The target is bacterial integration host factor subunit alpha.

Target sequence: MEFSVESLETPALTKAHLAELLFEQIGLNKRESKDMIDAFFDLISDSLVDGNDVKISGFGNFQIRTKAPRPGRNPRTGEAIPIQARRVVTFHASHKLKDQIQGDSAADIAE

Starting minibinder: MKRRITKKQRKKLRKLIRHALRFLRKFRKAKKNGSSRKVIRFYATAFARLLTYVIMTVAGINVGDDELLTEEELEELYEELEEELE

Structure prediction before any mutation:
Amino acid sequence: MEFSVESLETPALTKAHLAELLFEQIGLNKRESKDMIDAFFDLISDSLVDGNDVKISGFGNFQIRTKAPRPGRNPRTGEAIPIQARRVVTFHASHKLKDQIQGDSAADIAE
Amino acid sequence: MKRRITKKQRKKLRKLIRHALRFLRKFRKAKKNGSSRKVIRFYATAFARLLTYVIMTVAGINVGDDELLTEEELEELYEELEEELE
Repeated sequence: MEFSVESLETPALTKAHLAELLFEQIGLNKRESKDMIDAFFDLISDSLVDGNDVKISGFGNFQIRTKAPRPGRNPRTGEAIPIQARRVVTFHASHKLKDQIQGDSAADIAE
Repeated sequence: MKRRITKKQRKKLRKLIRHALRFLRKFRKAKKNGSSRKVIRFYATAFARLLTYVIMTVAGINVGDDELLTEEELEELYEELEEELE
């Protein structure tokens, strides 16, 4: 069996895959693995829904921003229809994660 | 594919998972019992920090022995918990 980078992108890493990794590599039973992964992401989402940023050391931070209302238009008629205020979430990877994404090549400080 | 965890990592991760399960249970109990937000946040934070390390390690993200959670930090979390509760 051969693994390549191309095969890794499909399917995407999911909560189910994370739970399976806990089962396969650590031996946490499947029910507890799923529960822990679900609880982890529920904590993140609950905090974001409450309007709070979520910072995960070594990984990154999720930031909630409130976008102000702004003018908008019906694209069909040109009629002014204001765009309501909204909250958005953005993610900013940590420096350590960015370095790892570049690189396997951290090892390529090949000397 | 990058790697599988080593035997040494597996042993450490099993210990951390057991602690994370305890903190998750304490978090849920504290929410149900209406404990202070400080206590609830402490349990949630402890659970999230431990599980982040475990997830990143098994997902093949190399975090090394750096800042996520050392044994000293784990002990500090337990000490903070004891102080906050009594």

Every structure and binding outcome here is a computed prediction, and none has been checked by experiment.

## Mutant 1

Does L13S/A48I improve predicted binding over the starting design, our first reference? Yes, and this mutant becomes the reference. On binder helix 2, Ala48 meets only the target's Phe40, whereas isoleucine also reaches Leu43, Ile44 and Ile56. On helix 1, Ser13 touches target Ile26 as leucine did. Fuller coverage of a hydrophobic patch probably explains the gain, though neither mutation is tested alone.

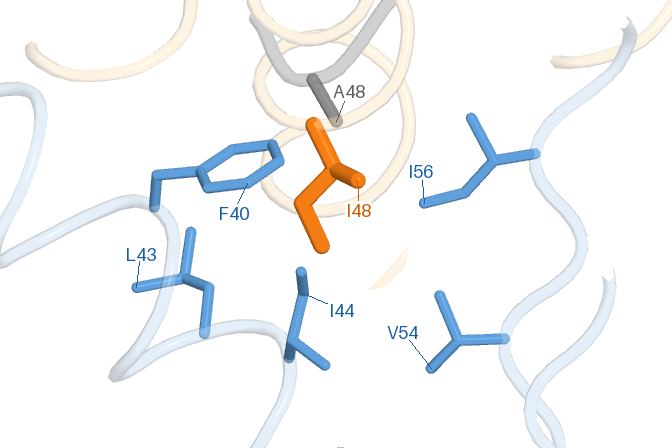
A48I beside target Phe40, Leu43, Ile44 and Ile56, with the old side chain gray, the new one orange and target residues blue. The close-ups each come from a single predicted structure, whose polar contacts are dashed; some don't hold up in repeat predictions, and the text doesn't count them.

## Mutant 2

Is L24M/V58T/A59V/E67K a better binder, a worse one, or equivalent? Worse, by prediction, so it is dropped. The binder's Met24 adds target Met36 and its Val59 settles against target Leu13, while Lys67 has no lasting partner. Thr58, on binder helix 2, trades target Ile26 for Gln25. Its hydroxyl may suit these greasy surroundings poorly.

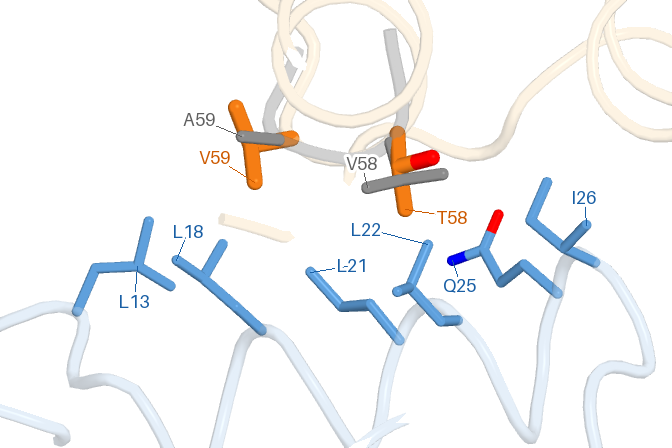
V58T/A59V near target Leu13, Leu21, Gln25 and Ile26.

## Mutant 3

With I17V/R37G/F47L/G64K, would you expect stronger or weaker binding? Weaker, in the model, and the reference stands. On binder helix 2, Phe47 spans target Met36, Ala39, Phe40 and Leu43, but leucine retains only Leu43. Gly37 gives up a salt bridge to target Asp50, Val17 adds target Ile26, and Lys64 grazes target Lys96. Losing the broad aromatic ring is the likeliest cost.

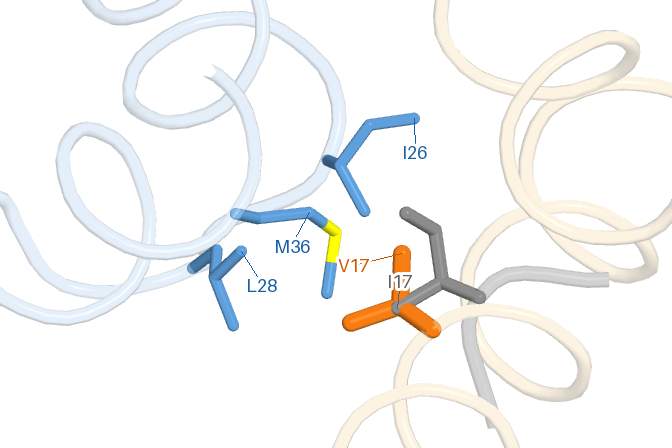
I17V with target Ile26, Leu28 and Met36.

## Mutant 4

Does F27L/A44I improve predicted binding? No, it is roughly neutral and is not kept. These positions, one on each binder helix, rest against target Leu43 before and after. That leucine seems to accept various hydrophobic partners.

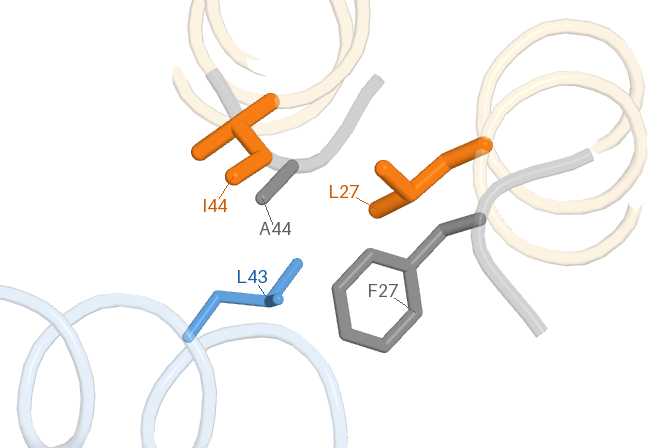
F27L/A44I around target Leu43.

## Mutant 5

How would you rate R3Q/A20F/A44V/A59V: better, worse or equivalent? Far worse in predicted binding, so it is discarded. On binder helix 1, Ala20 only skims target Met36, while phenylalanine presses on Met36 and Ala39. Nearby, binder Leu21 loses target Met36 and binder Arg28 loses its salt bridge to target Asp35, suggesting that the ring displaces the helix. Gln3 also drops a backbone hydrogen bond to target Gln25; the valines change little.

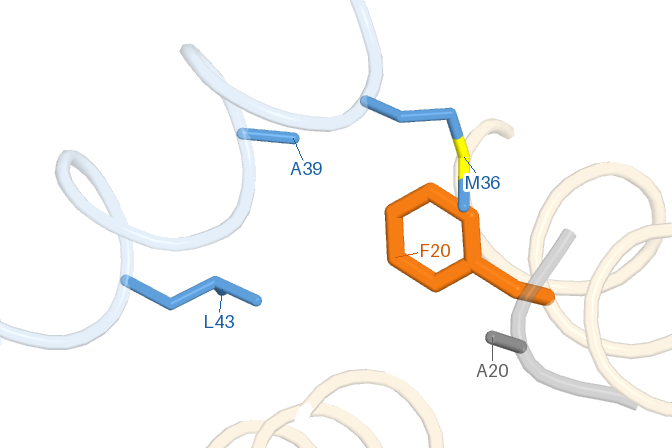
A20F facing target Met36, Ala39 and Leu43.

## Mutant 6

Would F47Y/L51M/T52S/A59L make a stronger or weaker binder? Stronger, as modelled, and these helix 2 mutations join L13S/A48I in the reference. Tyr47 preserves the ring's contacts and adds a hydrogen bond to the backbone of target Met36. Leu59 nestles against target Leu13 and Leu18, where alanine offered little. Met51 still meets target Met36 and Phe40, and Ser52 shifts from target Ile56 to Phe40. Better hydrophobic filling and the new bond may both help, but their shares cannot be separated.

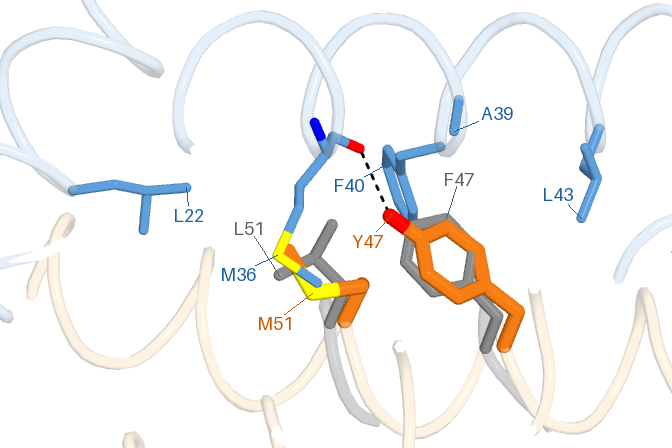
F47Y/L51M with target Met36, Ala39, Phe40 and Leu43.

## Mutant 7

Does F27T/K32R/N62P/D66E improve on the new reference? No, predicted binding is about level, so the reference stays. The binder's Thr27 still reaches target Leu43, and loop residue Pro62 replaces a backbone hydrogen bond to target Gln100 with simple packing. Binder positions 32 and 66 remain without steady partners.

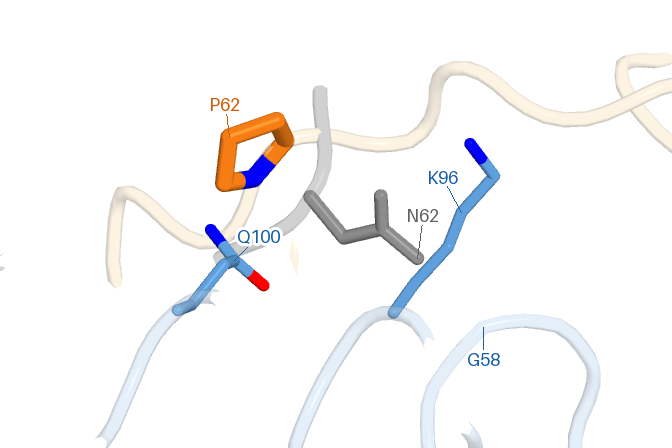
N62P near target Gly58, Lys96 and Gln100.

## Mutant 8

Is T6S/I17L better, worse or equivalent? Equivalent in the prediction, and not retained. Binder loop position 6 does not engage the target, and on helix 1, Leu17 covers target Ile26, Leu28 and Met36 just as its isomer does.

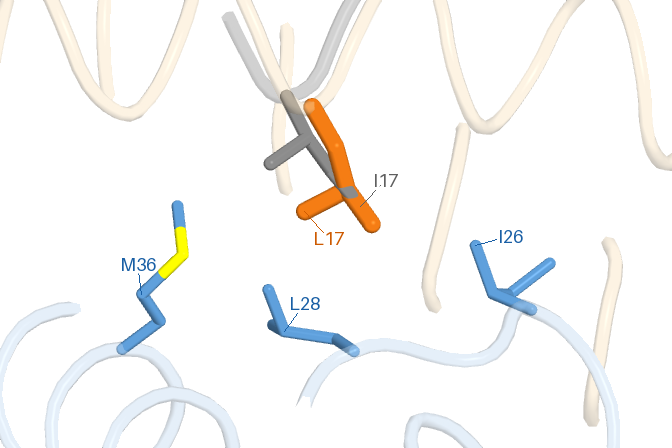
I17L beside target Ile26, Leu28 and Met36.

## Mutant 9

If you make R4L/S13T/R14I/A44V, is binding stronger or weaker? Neither; it is predicted to match the reference, which remains. On binder helix 1, Ile14 cannot supply arginine's hydrogen bond to the backbone of target Ile26, but Thr13 leans more firmly on that residue, perhaps compensating. Binder positions 4 and 44 keep their contacts.

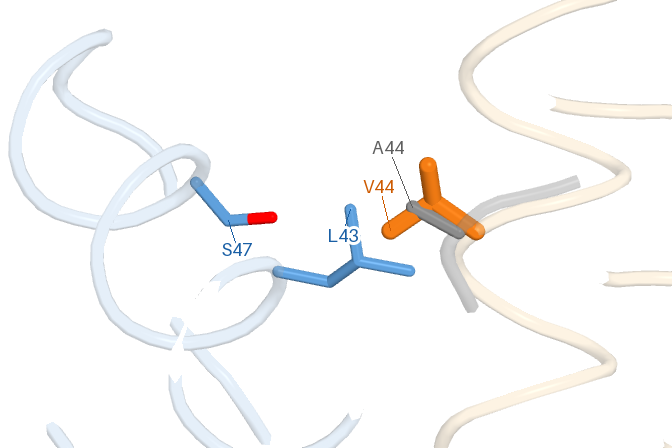
A44V with target Leu43 and Ser47.

## Mutant 10

Does I17L/E67D improve predicted binding? No, it makes little difference and is set aside. Binder Leu17 again preserves its contacts, while Asp67 gains a salt bridge to target Lys96. A charge pair on a loop may earn little because water competes for both partners.

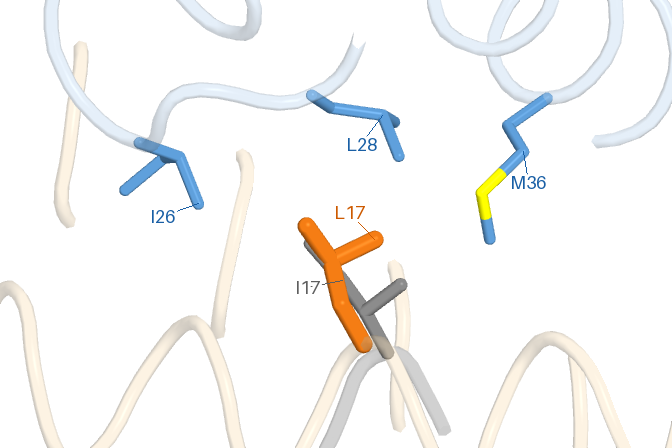
I17L against target Ile26, Leu28 and Met36.

## Mutant 11

How does R3Y/L21I compare: better, worse or equivalent? Equivalent, as computed, leaving the reference unchanged. Binder loop position 3 bonds to target Gln25 through its backbone, which tyrosine can also do. On helix 1, Ile21 takes over leucine's contact with target Met36.

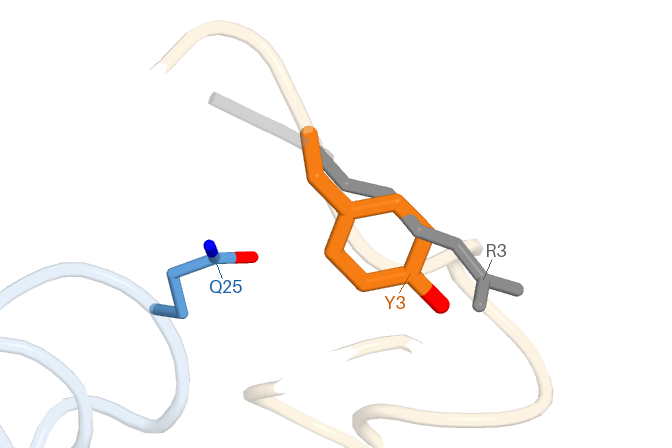
R3Y next to target Gln25.

## Mutant 12

Would you call I17L/N62P stronger or weaker? Neither; expected binding is comparable, and it is not adopted. Binder Leu17 loses target Leu28, Pro62 gives up the hydrogen bond to target Gln100, and binder Met56 parts from target Phe59. These contacts appear dispensable.

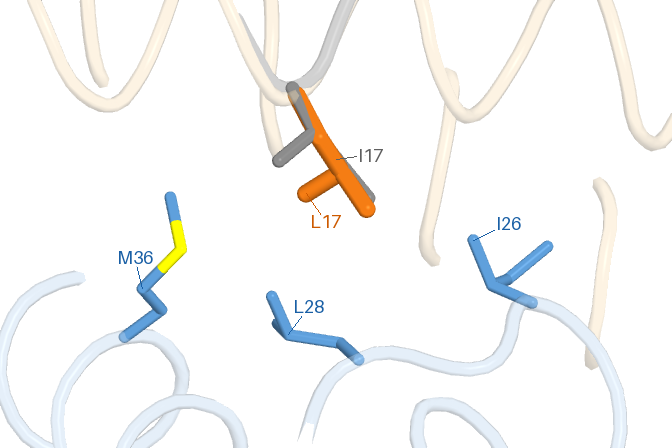
I17L shown with target Ile26, Leu28 and Met36.

## Mutant 13

Does I5S/L21M/Y47F/L68N improve predicted binding? No, it is roughly neutral, so the reference holds. Binder loop residues Ser5 and Asn68 disengage, and Met21 adds target Glu32. Phe47 loses the hydrogen bond to target Met36 but keeps the ring's packing, which suggests that the ring matters more than the hydroxyl.

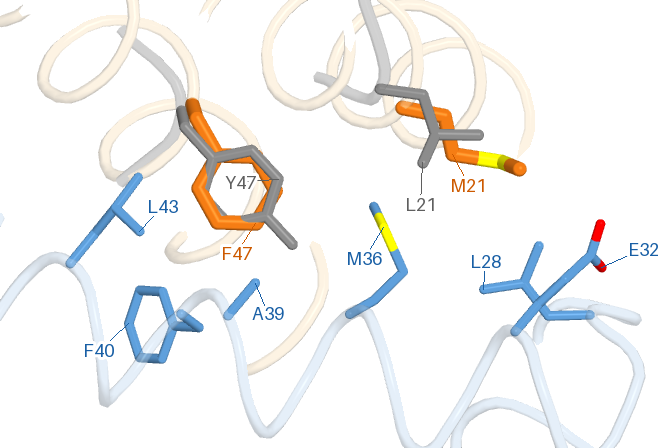
Y47F/L21M among target Glu32, Met36, Ala39, Phe40 and Leu43.

## Mutant 14

Is F27Y/Y47I/M51I/I61T a better, worse or equivalent binder? Worse, by prediction, and it is dropped. Binder Ile47 holds target Leu43 but abandons Met36, Ala39 and Phe40. Binder Tyr27 and Ile51 keep their partners, while Thr61 no longer brushes target Leu97 and binder Asn62 loses its bond to target Gln100. As in mutant 3, the missing ring is the main suspect.

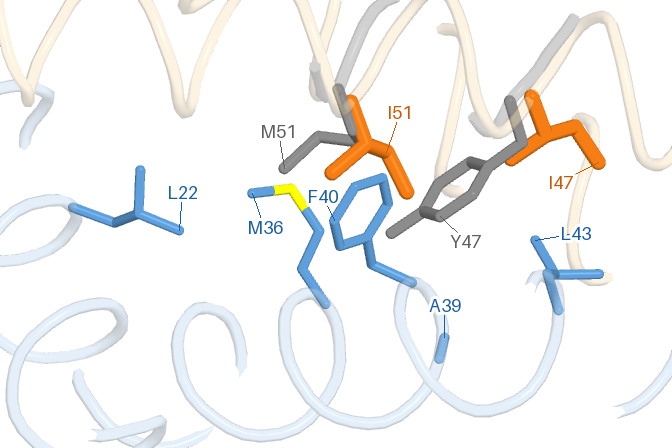
Y47I/M51I with target Met36, Ala39, Phe40 and Leu43.

## Mutant 15

Would F27M/N62Y/D66Y/L68Q strengthen or weaken binding? Neither, in the model, and nothing carries forward. Binder Met27 maintains contact with target Leu43, and Tyr62 retains the backbone bond to target Gln100. Binder loop positions 66 and 68 have little contact to lose.

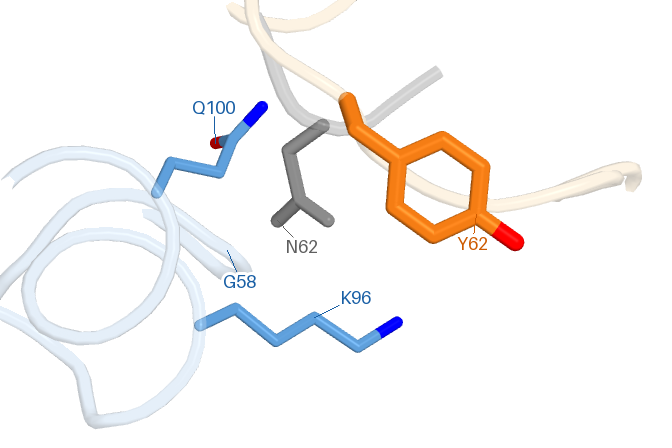
N62Y near target Gly58, Lys96 and Gln100.

## Mutant 16

Does M1G/I5V/M56G/N62P improve predicted binding? No, it comes out about even, and the reference stays. On binder helix 2, Gly56 has no side chain to meet target Phe59. The following loop may compensate, as Pro62 lies against target Lys96 and Gln100 and binder Gly64 forms a backbone hydrogen bond with target Ser57. Val5 keeps target Gln25, and Gly1 sheds only a faint contact.

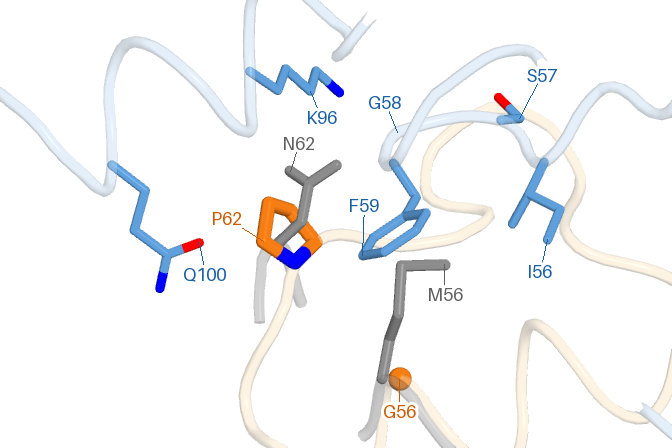
N62P/M56G with target Ser57, Phe59, Lys96 and Gln100.

## Mutant 17

How would you judge I17L/R41H/S52Y/V58W: better, worse or equivalent? Far worse in computed binding, so it is discarded. On binder helix 2, His41 loses a hydrogen bond to target Asn52, Tyr52 moves from target Phe40 to Ile56, Gly58 and Phe59, and Trp58 occupies valine's site among target Leu21, Leu22 and Ile26. The contacts alone do not explain so large a drop. Since I17L is tolerated elsewhere, crowding by one or both large rings is plausible.

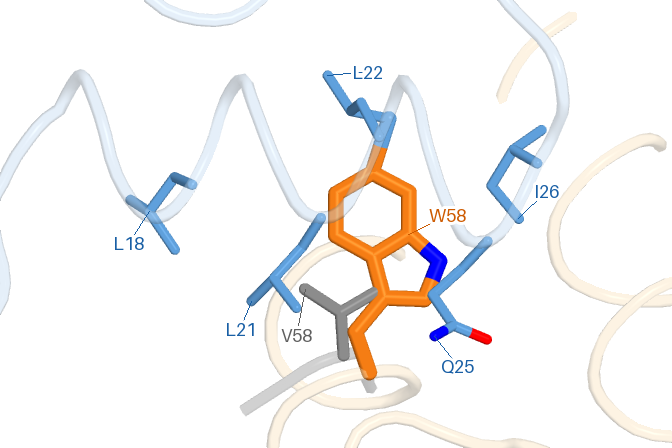
V58W amid target Leu18, Leu21, Leu22 and Ile26.

## Mutant 18

With R3L/R4A, is the binder stronger or weaker? Neither; predicted binding is much as before, and the reference remains. In the binder's opening loop, Leu3 keeps the backbone bond to target Gln25 and Ala4 still grazes it, so neither arginine side chain seems necessary.

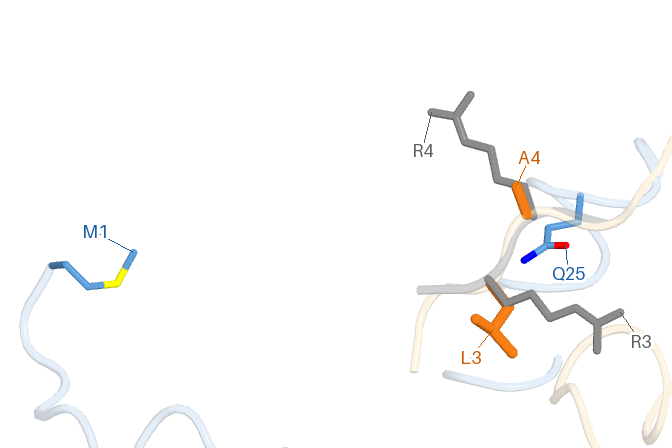
R3L/R4A beside target Met1 and Gln25.

## Mutant 19

Does R4E/S13D/V58L/L68V improve predicted binding? No, it is roughly neutral and is not kept. On binder helix 2, Leu58 holds target Leu21 and Ile26 while exchanging Leu22 for Gln25, so a slightly larger aliphatic group apparently fits. Asp13 rests on target Ile26, and the loop mutations involve only glancing contacts.

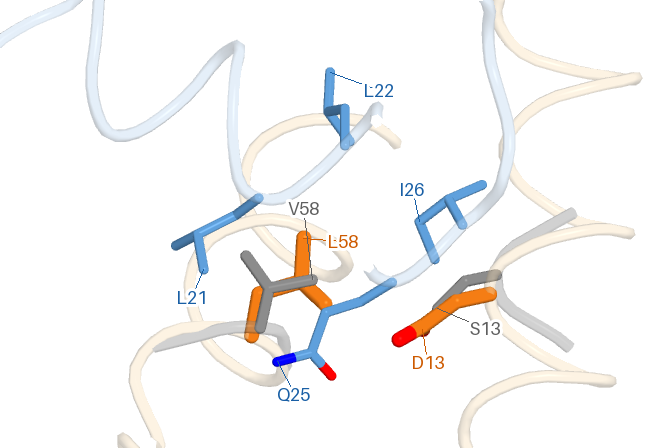
V58L/S13D with target Leu21, Leu22, Gln25 and Ile26.

## What this target wants from a binder

The best design is mutant 6, which carries L13S/F47Y/A48I/L51M/T52S/A59L and is predicted to bind far better than the start, with a confidently modelled interface.

Final sequence: MKRRITKKQRKKSRKLIRHALRFLRKFRKAKKNGSSRKVIRFYATAYIRLMSYVIMTVLGINVGDDELLTEEELEELYEELEEELE

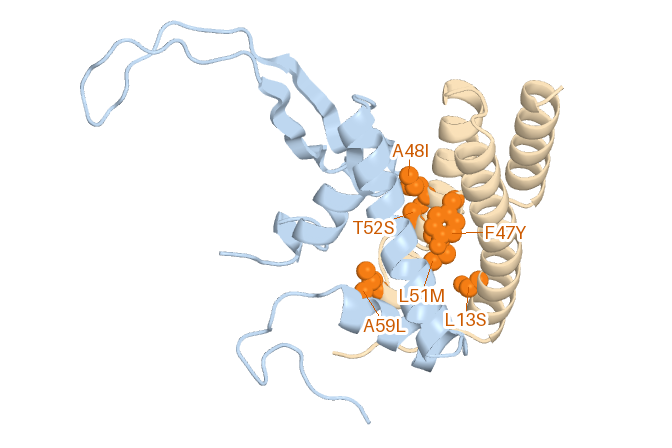
The final complex, with the target pale blue, the binder pale orange and side chains that differ from the start as orange spheres.

The predictions favor a hydrophobic face on binder helix 2, sized to the target's surface, although grouped mutations leave each position's role an inference. Position 47 does best with an aromatic ring, Tyr or Phe, across target Met36, Ala39, Phe40 and Leu43. Ile48 extends to target Ile44 and Ile56, binder Met51 and Ile55 cover target Phe40, and Leu59 reaches target Leu13 and Leu18. Position 58 suits Val or Leu against target Leu21 and Ile26.

Binder helix 1 supports this face through positions 17, 21, 24 and 27, and conservative changes at 17, 21 and 27 are tolerated. Mutations in the binder's loops bring no clear predicted gain. The predictions argue against replacing the ring at binder position 47 with a branched aliphatic side chain, putting a polar group at 58, or placing bulky aromatics at 20, 52 or 58.